Refining a minibinder against a Microviridae nonstructural protein

The starting design is a helical minibinder of 94 residues that lays its fourth helix across the target, a nonstructural protein from Microviridae sp., or possibly one domain of it. All structures and binding effects described here come from computation, not experiment.

Target sequence: MKNVYVIRDEVSGECGDFFCLPSDAVLSRSLASTVAMVDDVEILARMRDSVVYQIAVTGESDSGLPYIEMLPAPRLAFRVSNSFSLSKEAKSDA

Starting binder sequence: SDEELLEEYKRKFEEYAAELKRVGKENKAASERIYQKLPSLYLQAIALRARSKSLAPKVKKLLKRMRKFVKDNFSSAQYISLVLLYSIAKDAMN

This is the structural model for those sequences.
Amino acid sequence: MKNVYVIRDEVSGECGDFFCLPSDAVLSRSLASTVAMVDDVEILARMRDSVVYQIAVTGESDSGLPYIEMLPAPRLAFRVSNSFSLSKEAKSDA
Amino acid sequence: SDEELLEEYKRKFEEYAAELKRVGKENKAASERIYQKLPSLYLQAIALRARSKSLAPKVKKLLKRMRKFVKDNFSSAQYISLVLLYSIAKDAMN
């Protein structure tokens, strides 16, 4: 079972691509690596203004057929700004 | 061969870049269709980099060109999504 995420810039309202990942923690770790890769001050500022939403869950039915189920409302998973602290720890561990 | 794949990926990228120049960024539907081709090509290049130590520097250069192309021609949210895709793909391969 996986979650469908999107990152939304809360200032512009722009959304990025959808990502299907097992958990908030997995996405948060990858996002910390992403923050470490970005050296553009304007992009980093937009990332600080961004929120990660979960919009759906995915899985397989009892018959083994894939499905996706939209949440009744998007769940605020975490703020991208949280990943800035994790990016420093990820660099240290690398 | 991996060298032929790299040349194919370069050729496809240059084709997409030329197509965008021809249709113009103001044509949102056409430019969005061009953007939608980039994540798949980007992932294929990432996989090639991981598979071929000898080609890795050349593929890294292509990956940087693709990220710069998206940064220059598409939204900040799309650029951030592409950089995040790299982080996700790298984590999945390890």

Along helix 4, binder Leu84, Leu85 and Ile88 gather around target Phe19, while binder Tyr79 and Ile80 rest on target Ile43, and binder Val83 and Tyr86 meet target Met37. Polar contacts border this nonpolar surface: binder Tyr35 and Ser81 hydrogen-bond to target Asp17, and binder Lys71 forms a salt bridge with target Asp40. Each step makes one mutation in the parent, the best design so far.

The first step is Pro39Val, in helix 2, and predicted affinity increases. Both residues only graze target Asp17, so the contacts do not explain the gain. Proline lacks the amide hydrogen used in helical hydrogen bonding, and removing it may steady the helix. The Val39 design becomes the parent.

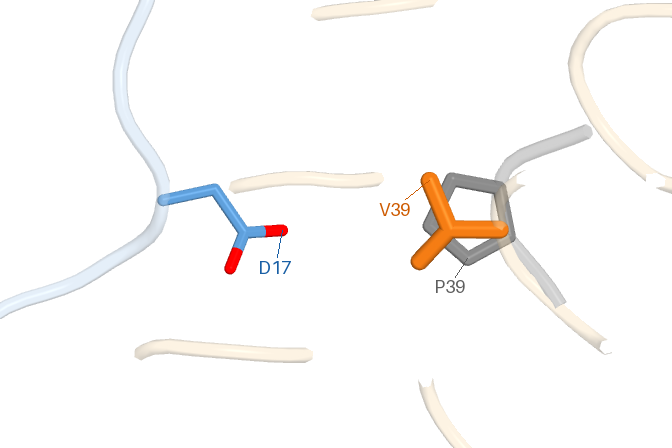
Pro39Val beside target Asp17, with the old side chain in gray, the new one in orange and the target residue in blue. Dashes in these pictures mark polar contacts in a single prediction; the text counts only contacts that most of the models share.

Lys60Arg, in helix 3, leaves predicted affinity about the same. Arginine keeps the positive charge and reproduces the salt bridge from lysine to target Asp93. The parent retains Lys60.

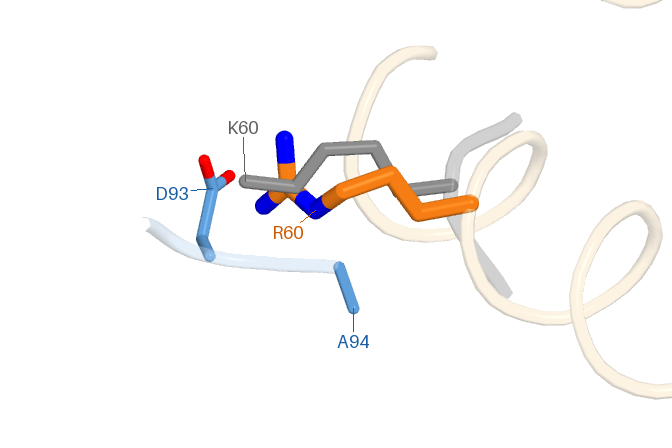
Lys60Arg with target Asp93 and Ala94.

With Arg67Tyr, also in helix 3, the binder is predicted to bind much more weakly. Either side chain just brushes target Met37, although binder Ser87 loses its hydrogen bond to the backbone of target Thr34. This seems too little to explain so large a drop, and the charge or flexibility of arginine may matter. Arg67 stays.

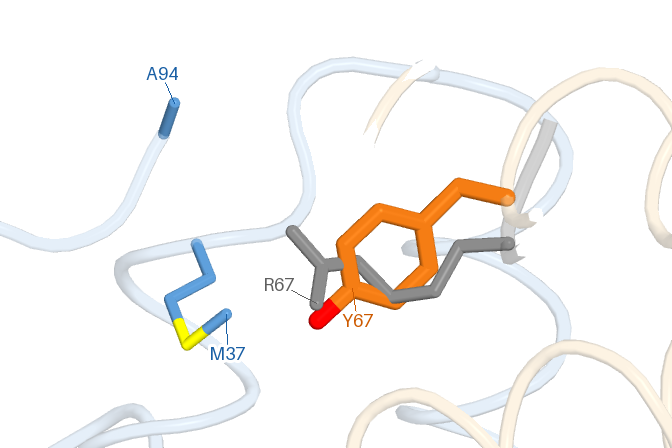
Arg67Tyr with target Met37 and Ala94.

Leu84Pro, in the middle of helix 4, is predicted to be severely damaging. Leucine nestles among target Phe19, Leu27, Ser30 and Leu31, whereas the proline variant cannot be placed reliably on the target. Proline here probably distorts the main binding helix, and the mutation is discarded.

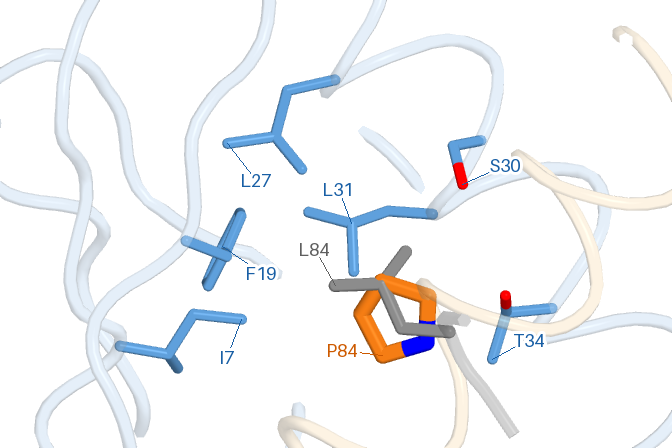
Leu84Pro among target Phe19, Leu27, Ser30, Leu31 and Thr34.

One turn along the helix, Ile88Ser decreases predicted affinity. Isoleucine lies against target Phe19 and Leu21, but the small, polar serine scarcely reaches Leu21 and Ser30. Among other shifts, binder Leu85 also slips off target Phe19. Poorer coverage of this hydrophobic patch is the likely cost, and Ile88 is kept.

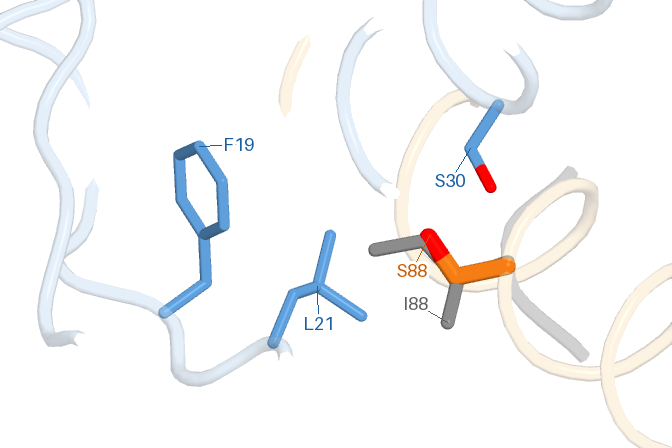
Ile88Ser with target Phe19, Leu21 and Ser30.

Lys90Ala, near the end of helix 4, is predicted to be tolerated. The lysine hydrogen-bonds to target Ser92, while alanine makes no lasting contact. That bond to the target's tail appears to be worth little, and the parent is unchanged.

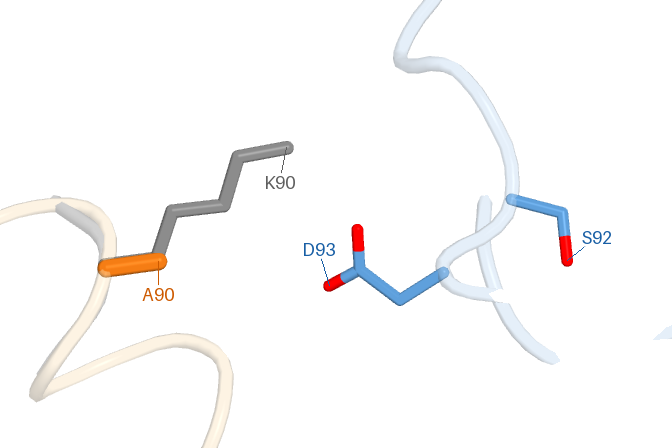
Lys90Ala with target Ser92 and Asp93.

At the same position, Lys90Arg has no appreciable effect on predicted affinity. A salt bridge with target Asp93 replaces the hydrogen bond to Ser92. Lysine, alanine and arginine thus serve about equally, perhaps because water competes for these polar partners. Lys90 remains.

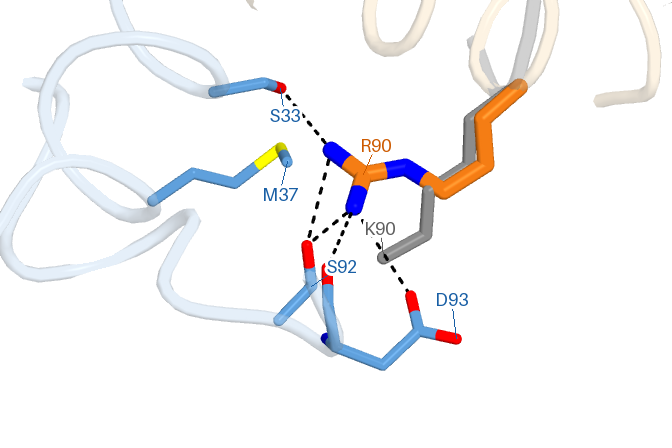
Lys90Arg with target Ser33, Met37, Ser92 and Asp93.

Back in helix 2, the Val39Ala variant is predicted to bind about as tightly as the parent. Alanine gives up the glancing contact of valine with target Asp17 at no evident cost. This suggests that the earlier gain came from removing proline more than from adding valine. Val39 is carried forward.

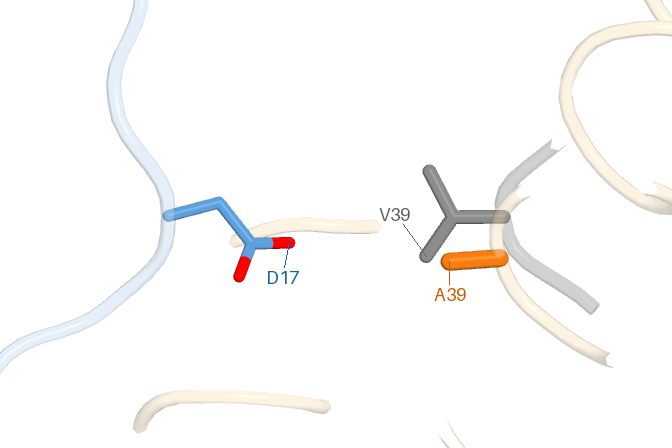
Val39Ala beside target Asp17.

Arg67Leu is predicted to weaken binding. Leucine loses the light touch of arginine on target Met37, and binder Ser87 again loses its bond to the backbone of target Thr34. An aliphatic side chain, like an aromatic one, seems unable to stand in for arginine, which is retained.

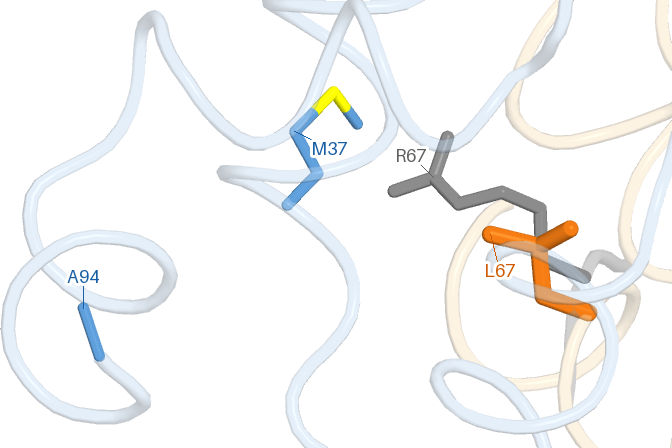
Arg67Leu with target Met37 and Ala94.

With Ile88Asn, predicted affinity decreases sharply. Asparagine still meets target Leu21 and adds a hydrogen bond to Ser30, but neither it nor binder Leu85 now lies against target Phe19. Both polar replacements at position 88 give up these contacts with the aromatic ring, and the new bond apparently cannot compensate. The parent keeps Ile88.

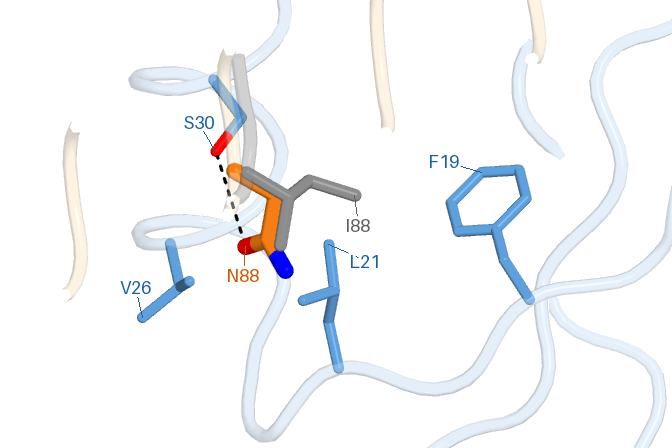
Ile88Asn with target Phe19, Leu21, Val26 and Ser30.

Tyr79Met, early in helix 4, is predicted to be damaging. Methionine preserves the contact with target Ile43, but binder Ile80 shifts from target Ile43 to Arg46. Binder Ala77 gains contact with target Cys15, and binder Asp91 loses its hydrogen bond to target Ser30. The rigid tyrosine ring may seat the helix better than a flexible chain does, and Tyr79 stays.

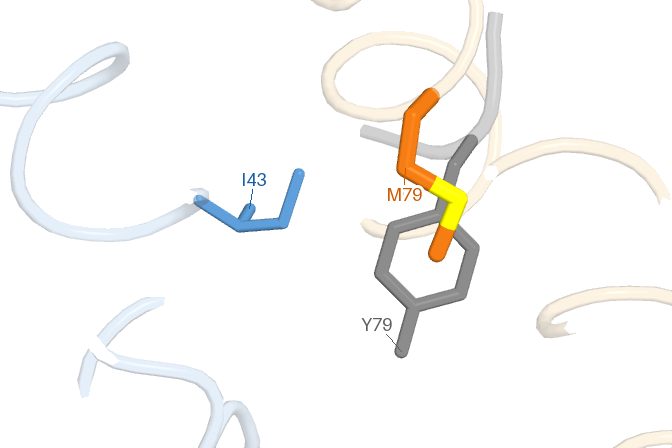
Tyr79Met beside target Ile43.

Lys60Gln is predicted to be neutral for binding. The uncharged glutamine forfeits the salt bridge with target Asp93 and finds no steady partner of its own. Since keeping and removing the charge give similar results, this ion pair seems dispensable. The parent stands.

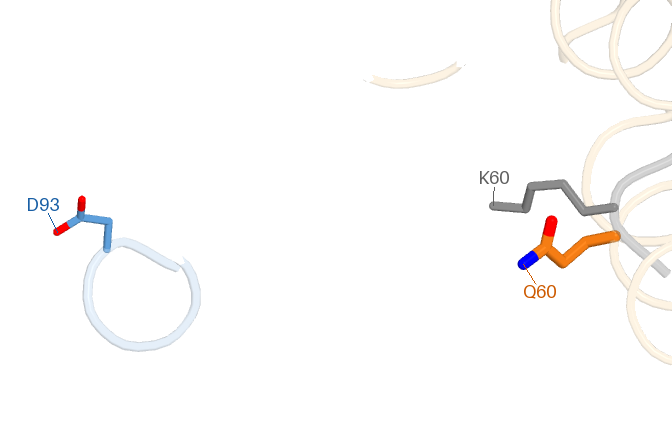
Lys60Gln beside target Asp93.

With Ser87Pro, in helix 4, the design is predicted to bind more tightly. Serine touches target Ser30 and hydrogen-bonds to Thr34; proline gives up that bonding and sets its ring against Ser30 and Ser33. Elsewhere, binder Arg49 gains a hydrogen bond to the backbone of target Asp93, binder Arg67 settles onto target Met37, and binder Tyr86 meets target Ala94, although binder Asp91 loses its bond to target Ser30.

Proline is usually costly within a helix, but here it may adjust the later turns in a way that suits the target's helix and tail. The design with Val39 and Pro87 becomes the parent.

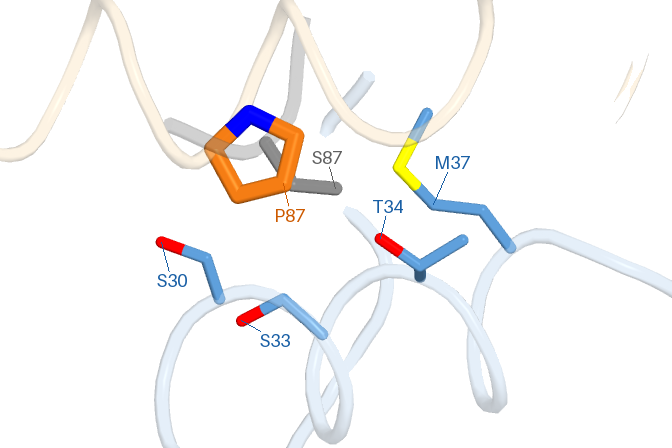
Ser87Pro with target Ser30, Ser33, Thr34 and Met37.

In this new parent, Leu84Asn leaves predicted affinity essentially unchanged. Asparagine loses contact with target Leu27 but still fits against Phe19, Ser30, Leu31 and Thr34, and it hydrogen-bonds to Ser30, Thr34 and the backbone of Leu31. These bonds plausibly repay the cost of burying an amide. The damage from proline at this position therefore probably reflects more than the loss of leucine. Leu84 is kept.

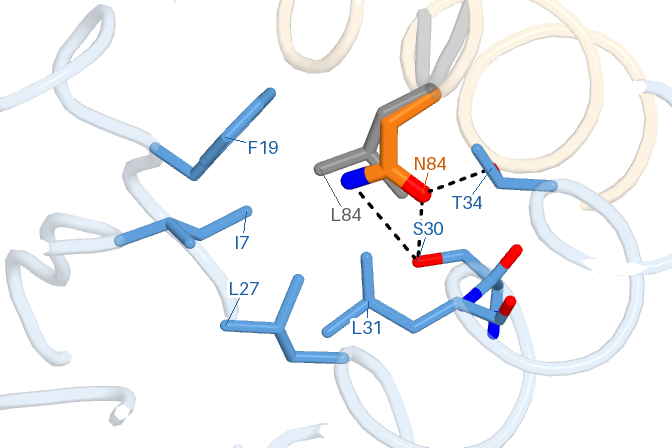
Leu84Asn among target Phe19, Leu27, Ser30, Leu31 and Thr34.

Ile80Val, which shortens a helix 4 side chain by one carbon, is predicted to be tolerated. Isoleucine spans target Ile43 and Met47, while valine reaches only Met47. Binder Lys71 moves against target Ile43 and binder Tyr79 against target Val38, which may make up the difference. The parent retains Ile80.

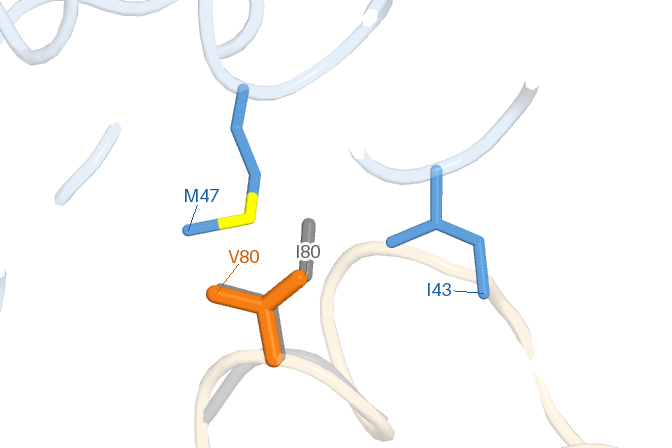
Ile80Val with target Ile43 and Met47.

Arg67Ile brings a large decrease in predicted affinity. In the current parent, arginine lies along target Met37 and hydrogen-bonds to the backbone of Ala94; with isoleucine, no dependable binding arrangement emerges. Tyrosine, leucine and isoleucine all lack the long, flexible chain and charged tip of arginine, a plausible common cause of their losses. Arg67 remains.

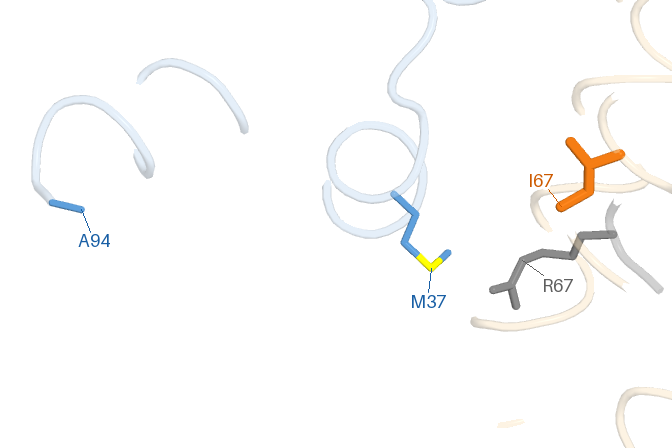
Arg67Ile with target Met37 and Ala94.

Ala77Met, near the start of helix 4, is predicted to be advantageous. Alanine reaches only target Glu14, whereas methionine extends along the loop of Glu14, Cys15 and Gly16 to the strand residues Ile7 and Asp9. Its pliable, nonpolar side chain probably fills space that alanine leaves empty. The mutation is kept.

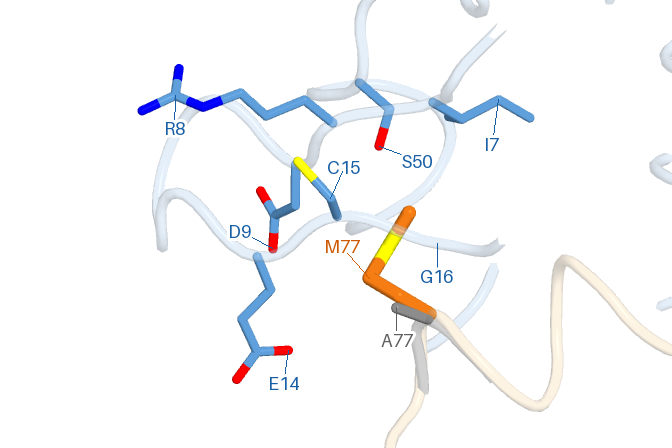
Ala77Met with target Ile7, Asp9, Glu14, Cys15 and Gly16.

The best design overall combines Pro39Val, Ser87Pro and Ala77Met. It is predicted to bind much more tightly than the starting design, and its interface is modelled with confidence.

Final binder sequence: SDEELLEEYKRKFEEYAAELKRVGKENKAASERIYQKLVSLYLQAIALRARSKSLAPKVKKLLKRMRKFVKDNFSSMQYISLVLLYPIAKDAMN

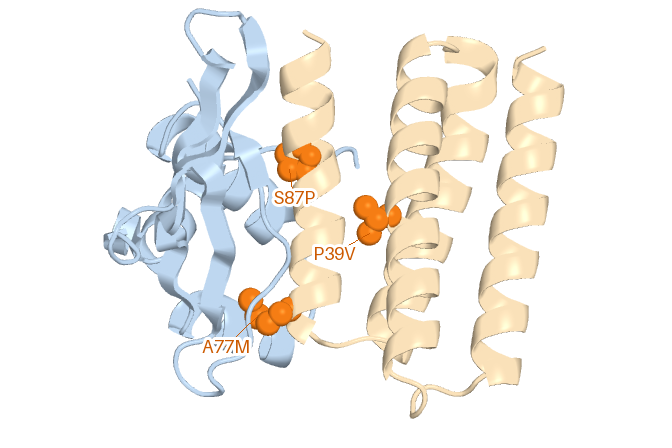
The whole final complex, with the target in pale blue, the binder in pale orange and the side chains that differ from the start as orange spheres.

For this target, the predictions favor a binding helix with a largely nonpolar face: methionine at binder position 77 to reach toward target Ile7, tyrosine at 79 against target Ile43, and a hydrophobic residue such as isoleucine at 88 over target Phe19 and Leu21. Position 84 accepts leucine or, with Pro87 present, a hydrogen-bonding asparagine, and position 80 accepts isoleucine or valine. On the neighboring helix, arginine is preferred at 67, beside target Met37, while the charges at binder positions 60 and 90 matter little.

The predictions disfavor small polar residues at 88, methionine at 79, and aromatic or aliphatic replacements for Arg67. Proline must be judged site by site: it is favored at 87, facing target Ser30 and Ser33, but is better replaced at 39 and avoided at 84.